Mutations in a nanobody modelled against a halobacterial ArsR family regulator

The nanobody (VHH) covered a surface of helices and loops on its target, an ArsR family transcriptional regulator from Halobacteria. This surface was rich in acidic residues, with aromatic and aliphatic side chains scattered among them. All structures and binding effects described here were computed, and none was measured.

Target sequence: MPTEIKRDGPENDDAYSDDAPLTHVFGESGKVKILSALLSERDHDLTISDIHKISGVARSTVYENIGELQEMGLVVKTRERGGSQMYQINTDNEIVDHISKVEELAFERLLELER

Starting nanobody sequence: QVQLVESGGGLVQAGGSLRLSCAASGRTDSISAMGWFRQAQGKEREFVATIDWSGGRTYYTNSVKGRFTISRDDATNTVYLQMNSLKPEDTAIYYCAAKERGSSGFLVKVKYYDYWGQGTQVTVSS

Predicted complex (target, then binder):
Amino acid sequence: MPTEIKRDGPENDDAYSDDAPLTHVFGESGKVKILSALLSERDHDLTISDIHKISGVARSTVYENIGELQEMGLVVKTRERGGSQMYQINTDNEIVDHISKVEELAFERLLELER
Amino acid sequence: QVQLVESGGGLVQAGGSLRLSCAASGRTDSISAMGWFRQAQGKEREFVATIDWSGGRTYYTNSVKGRFTISRDDATNTVYLQMNSLKPEDTAIYYCAAKERGSSGFLVKVKYYDYWGQGTQVTVSS
Repeated sequence: MPTEIKRDGPENDDAYSDDAPLTHVFGESGKVKILSALLSERDHDLTISDIHKISGVARSTVYENIGELQEMGLVVKTRERGGSQMYQINTDNEIVDHISKVEELAFERLLELER
Repeated sequence: QVQLVESGGGLVQAGGSLRLSCAASGRTDSISAMGWFRQAQGKEREFVATIDWSGGRTYYTNSVKGRFTISRDDATNTVYLQMNSLKPEDTAIYYCAAKERGSSGFLVKVKYYDYWGQGTQVTVSS
């Protein structure tokens, strides 16, 4: 029975597989990585700590960027839990719909490149 | 810990159809994606299809697009692979795989899936 153990850190051929597909289109800015993390967990709201862990972006950078994402209507505050503000991707926003489509197409292109 | 059990494999004539099932049990609230891989004799295990647990997005390897459909039943934590217009080249052991929440990554690579089923044989006769 084959069992795959999840690996930490990047590998040569898999360097971009630890990166969200959007980073292959738009670059590896903190904002793109944060947005990608929220999209990957679209059914859940997340704390800053969750976003940090999933995106790989330093907590300070998450704090610096989350406000702008909210101003664009891409991310919403949902609730507080244990004193922590929760955030979620705004699936009611048409911009998010289009970003999600770009992510899907980028994923499909990366599939083609992996053969 | 998550356990995956596949079923639905078998022998079928070319042009026929099969439906594979994968029931997930255990700590399934931690799963962020499930997918199917296959391994033909003498070849490496290859990606077939995956479904993202959030939003239900699906991705397919090019050789199965339009013929295979992956779907999910949240109530039973079961993922299905409907395989239509089967070809002898689809003959392989089909493995169900699941990825845990808390990491991002390109879902087509074997190494990013944390849990695996035992596999079910699909044989397509010409």

Residues were numbered sequentially along each chain, without an antibody numbering scheme. Mutations were always in the binder, and each design was built on and compared with the best one so far, called the reference.

The first design introduced D52R/G102L, in CDR2 and CDR3 respectively. The starting nanobody had no reliable pose, so neither original residue had assignable contacts. The modelled interface improved, and this design became the reference. Binder R52 rested against target S40, and binder L102 against target D50 and I54. Replacing a negative charge with a positive one plausibly suited the acidic surface, while leucine added nonpolar packing, but their contributions were not separated.

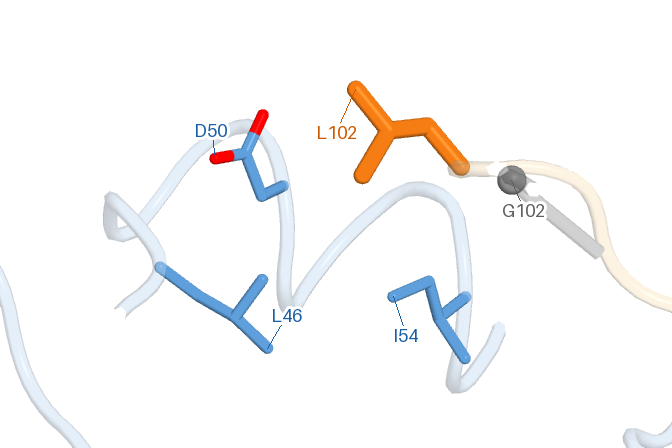
G102L near target L46, D50 and I54, with the old side chain gray, the new one orange and target residues blue. Dashes in these pictures mark polar contacts in a single prediction; the text counts only contacts that most of the models share.

L102E placed a carboxylate where the leucine had packed against target D50 and I54. The modelled interface deteriorated, and the leucine was retained. No dependable pose remained. Glutamate was probably a poor partner for the nonpolar isoleucine and may also have been repelled by the aspartate.

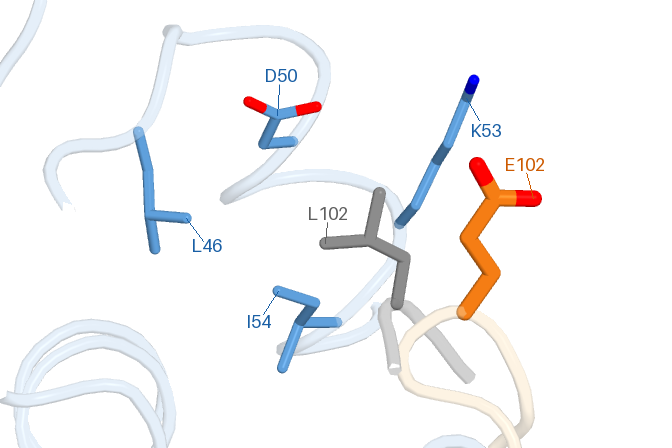
L102E with target L46, D50, K53 and I54.

R101I/L107A altered CDR3, where R101 had packed against target E41 and H44, forming a salt bridge with E41, and L107 had only grazed target F107. A large deterioration of the modelled interface followed, and the pair was discarded. The binder could no longer be placed with confidence. Isoleucine cannot form a salt bridge, making R101I the likelier cause, although it was not tested alone.

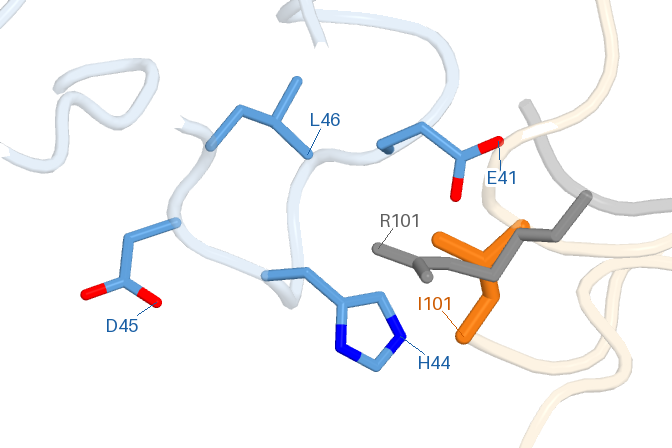
R101I with target E41, H44, D45 and L46.

Y113F removed the hydroxyl from a CDR3 tyrosine that had no stable contact with the target. This improved the modelled interface and was carried forward. The phenylalanine made no lasting contact either, but the pose shifted: binder V108 left target L111, and binder K111 lost its salt bridge to target D14. These contacts did not account for the gain.

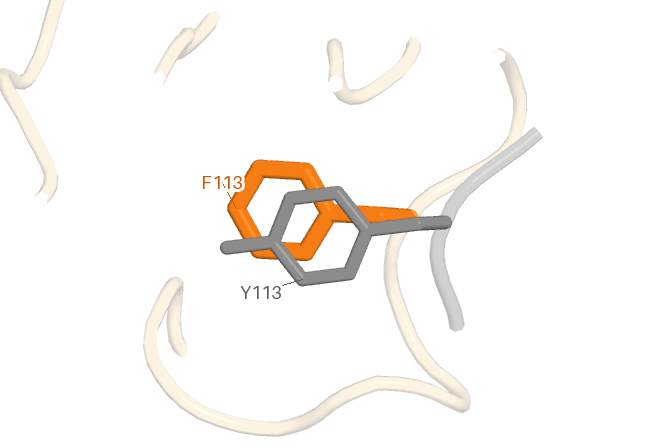
Y113F, with no target residue close enough to be drawn.

S104T added a methyl group to a CDR3 serine that had lightly brushed target K53 and I54. The modelled interface improved again, giving a new reference. The threonine packed against target A15 and I54, suggesting that a small increase in bulk fitted there while preserving the hydroxyl. Elsewhere, binder R57 reached target S100, binder Y59 hydrogen-bonded to target E103, and binder K109 moved from target D18 to D19.

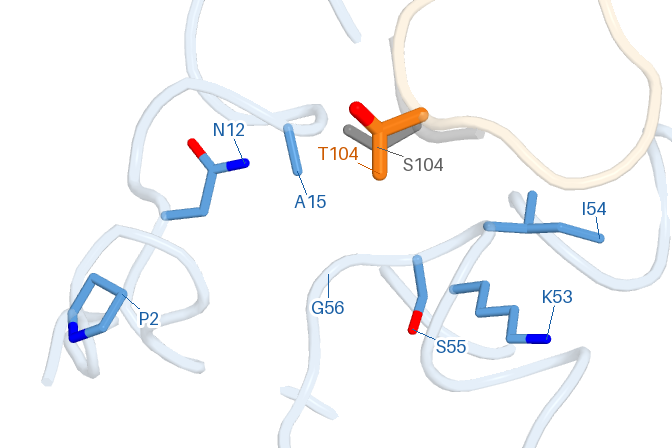
S104T among target residues including A15, K53 and I54.

V110P replaced a CDR3 valine that made no steady contact with the target. The modelled interface deteriorated sharply, so the valine stayed. Proline also lacked steady contacts, but the pose changed. Binder R52 lost its salt bridge to target E103, and binder R57 switched its bridge from target E104 to E103 and left target S100, while framework F47 gained packing on target L111. Proline's restricted backbone may have distorted the loop.

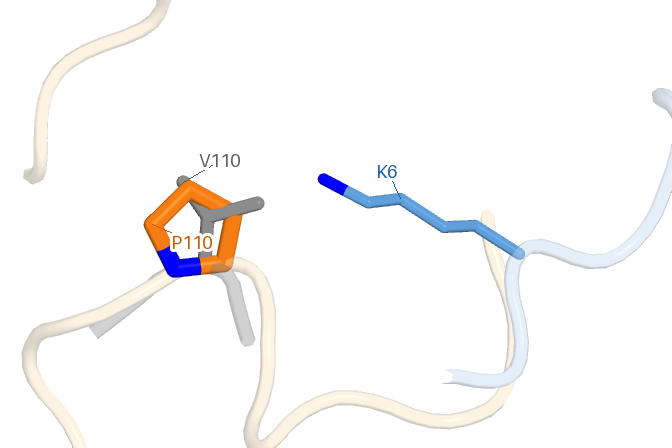
V110P near target K6, with the old binder superimposed on the new pose.

In CDR1, M34T changed another residue without a persistent target contact. The modelled interface was essentially unchanged, and the mutation was not adopted. Threonine likewise did not engage the target, consistent with a position outside the interface, although binder R101 lost its packing on target H44.

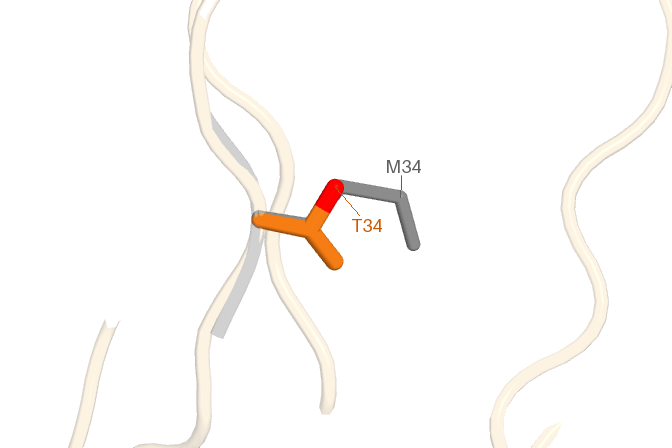
M34T, with the old binder superimposed on the new pose and no target residue near enough to show.

Y59G/L107G removed side chains from CDR2 and CDR3. Y59 had hydrogen-bonded to target E103 and packed on target F107, whereas binder L107 by then had no steady contact. The pair improved the modelled interface and entered the reference. Binder G59 only skimmed target F107 and L111, and G107 remained out of steady contact. In a shifted pose, binder T50 packed on target F107 and binder F47 moved from that ring to target L111. Binder S54 packed on target R42 but lost a hydrogen bond to its backbone, and binder G55 lost one to target D43. Removing bulk may have let the binder settle differently, though neither mutation could be credited alone.

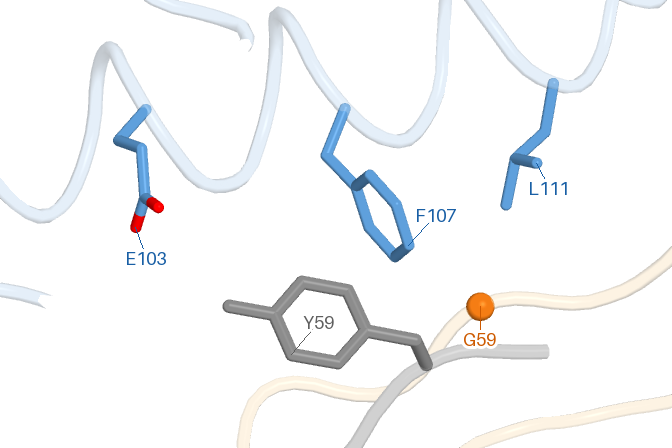
Y59G with target E103, F107 and L111.

T58A/K109Y combined a CDR2 threonine that had marginal contact with target F107 and a CDR3 lysine that no longer had a steady partner. The result was a much deteriorated modelled interface, and neither mutation was kept. Alanine still grazed target F107, the new tyrosine hydrogen-bonded to the backbone of target R115, and binder Y112 gained packing on target S17. The added contacts left the loss unexplained.

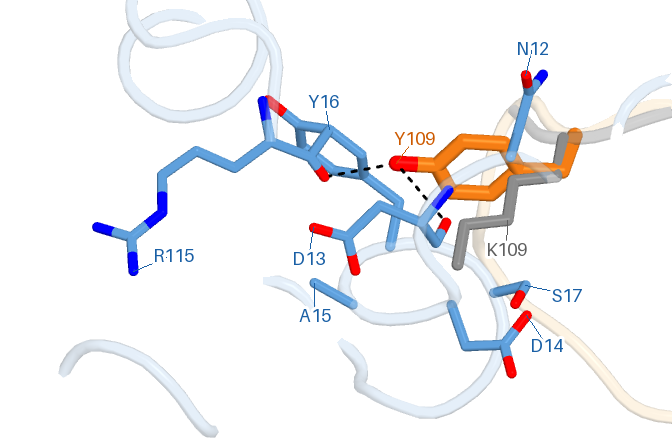
K109Y near target N12 through S17 and R115, with the old binder superimposed on the new pose.

G55A added a methyl group to a CDR2 glycine lying just within reach of target R42 and D43. With it the modelled interface deteriorated, and glycine was retained. Alanine had no stable contact. Neighbouring binder S54 lost its packing on target E41 and its hydrogen bond to the D43 backbone, and binder R52 moved from target S40 to F107. New hydrogen bonds from binder R101 to target H44 and from the binder L102 backbone to target E41 evidently did not compensate. The loop may have needed glycine's conformational freedom.

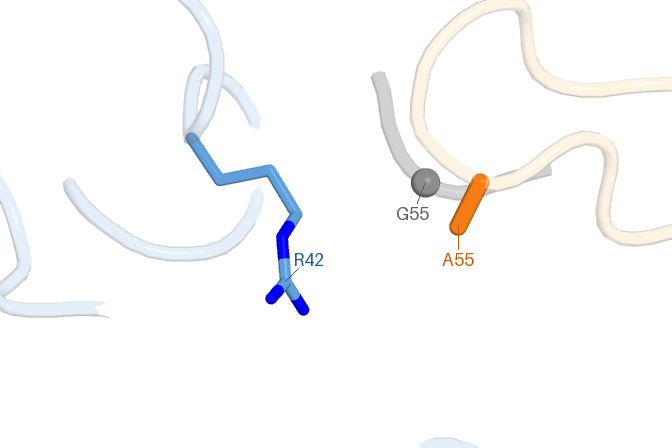
G55A beside target R42.

R57F/T104L put hydrophobic residues at polar positions. In CDR2, R57 had formed a salt bridge with target E103 and packed on target E104 and F107, while in CDR3, T104 had hydrogen-bonded to the backbone of target K53. The modelled interface deteriorated, leaving the reference in place. Phenylalanine preserved the packing without the salt bridge, and leucine touched target A15 without the hydrogen bond. Binder S54 also lost its bond to the target D43 backbone. Nonpolar contact apparently could not replace these polar interactions, although the cost of each mutation was unresolved.

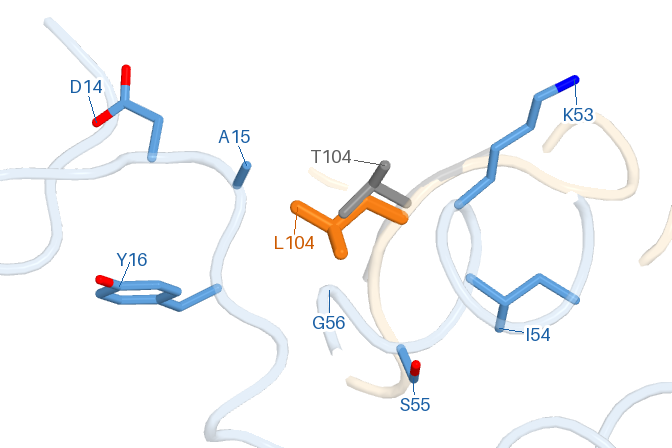
T104L among target residues including A15, K53 and I54.

R101K conserved the charge of the arginine that packed on target E41 and H44 and formed a salt bridge with E41. This substitution caused the modelled interface to deteriorate and was dropped. Lysine kept only the packing on target E41. Together with the earlier isoleucine variant, this suggested that the site favored the reach and broad guanidinium group of arginine, and that charge alone was insufficient.

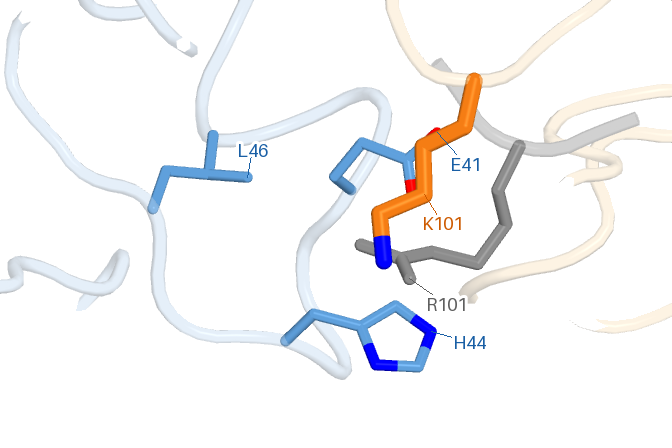
R101K with target E41, H44 and L46.

R52N/S54Y altered CDR2. R52 had packed on target S40 and formed a salt bridge with target E103, while S54 had nestled against target E41, R42 and D43, hydrogen-bonding to the D43 backbone. The modelled interface deteriorated severely, and both original residues stayed. Asparagine made no stable contact, and tyrosine packed on target D43 and H44, hydrogen-bonding to the latter. Hydrogen bonds also appeared from binder N62, R101 and L102 to target E114, H44 and E41, respectively. The lost salt bridge, the extra bulk against the target loop, or both probably outweighed these additions.

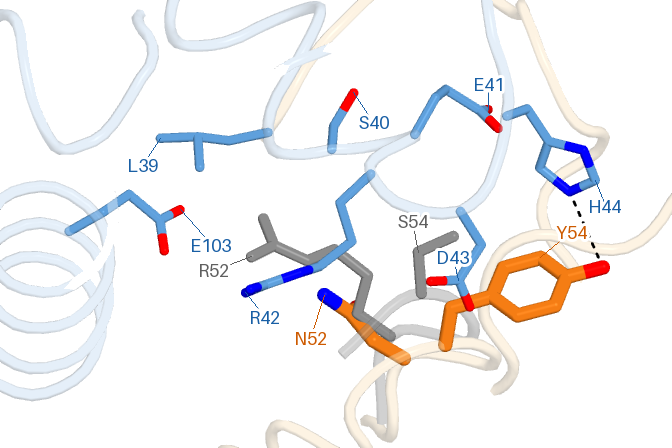
R52N/S54Y with target L39 through H44 and E103.

K109G/Y112Q changed CDR3, where K109 lacked a steady partner and Y112 made only glancing contact with target A15 and D18. The modelled interface improved, and both mutations joined the reference. Glycine lightly touched target Y16, and glutamine packed against and hydrogen-bonded to target D18. Binder F106 gained a backbone-to-backbone hydrogen bond with target D18 and packing on target D19, while binder F47 reached target Y16. The smaller residues may together have let CDR3 lie closer to this acidic loop.

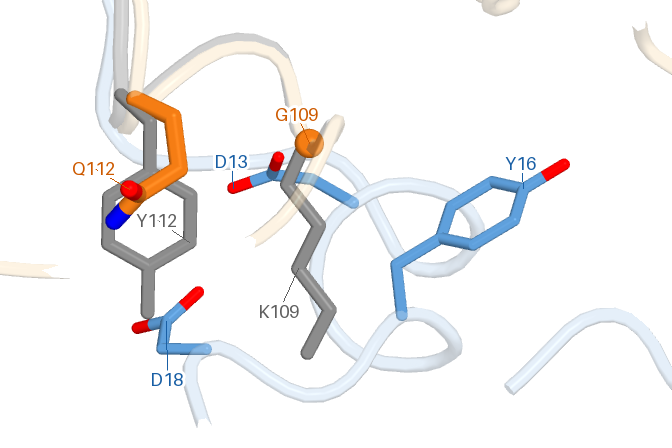
K109G/Y112Q with target D13, Y16 and D18, the old binder superimposed on the new pose.

L102R/V108T introduced polar side chains into CDR3, where L102 had packed against target D50, K53 and I54, and V108 against target Y16, F107 and L111. The modelled interface showed a large deterioration, and the pair was rejected. No reliable pose was obtained. As with glutamate earlier, a charge at binder position 102 may have disrupted nonpolar packing, but a hydroxyl in the hydrophobic surroundings of position 108 could also have been responsible.

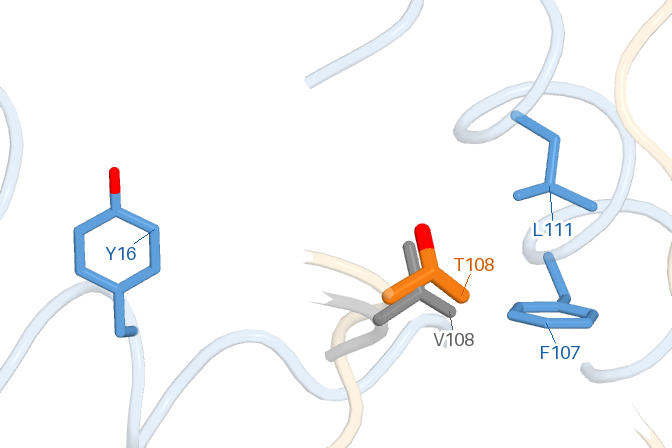
V108T with target Y16, F107 and L111.

The best design overall carried D52R/Y59G/G102L/S104T/L107G/K109G/Y112Q/Y113F. Its modelled interface was greatly improved over the start and was predicted with confidence.

Final nanobody sequence: QVQLVESGGGLVQAGGSLRLSCAASGRTDSISAMGWFRQAQGKEREFVATIRWSGGRTGYTNSVKGRFTISRDDATNTVYLQMNSLKPEDTAIYYCAAKERLSTGFGVGVKQFDYWGQGTQVTVSS

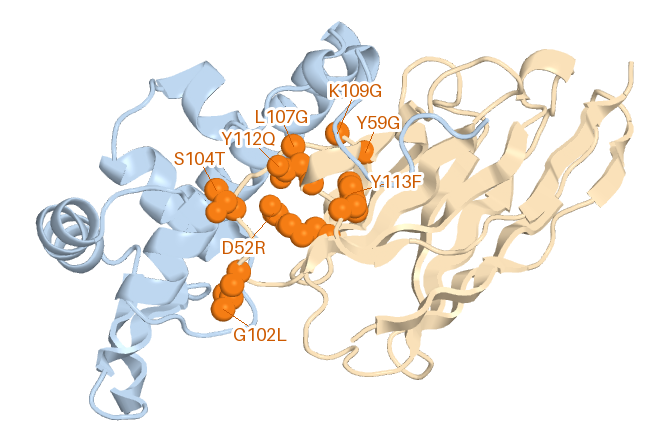
The final complex, with the target pale blue, the binder pale orange and side chains differing from the start as orange spheres.

The predictions favored binder arginines facing target glutamates, with R52 and R57 at E103 and R101 at E41. They favored nonpolar side chains at binder L102, against target I54, and at V108, against target Y16, F107 and L111, a patch shared with binder F47 and T50. Small hydroxyl residues at binder positions 54 and 104 bonded to the target backbone, and glutamine at 112 suited target D18. Binder F106 packed broadly across target D19, A20, S36, A37, I54 and S55, and framework N62 and K65 held target E112, but these positions were never varied.

The models also favored glycine at binder position 55, phenylalanine at 113 and, within paired mutations, glycines at 59, 107 and 109. They argued against glutamate at 102, lysine at 101 and proline at 110. On the less certain evidence of pairs, they also disfavored removing the interface arginines, enlarging positions 54 or 104, making 102 and 108 polar, and combining alanine at 58 with tyrosine at 109.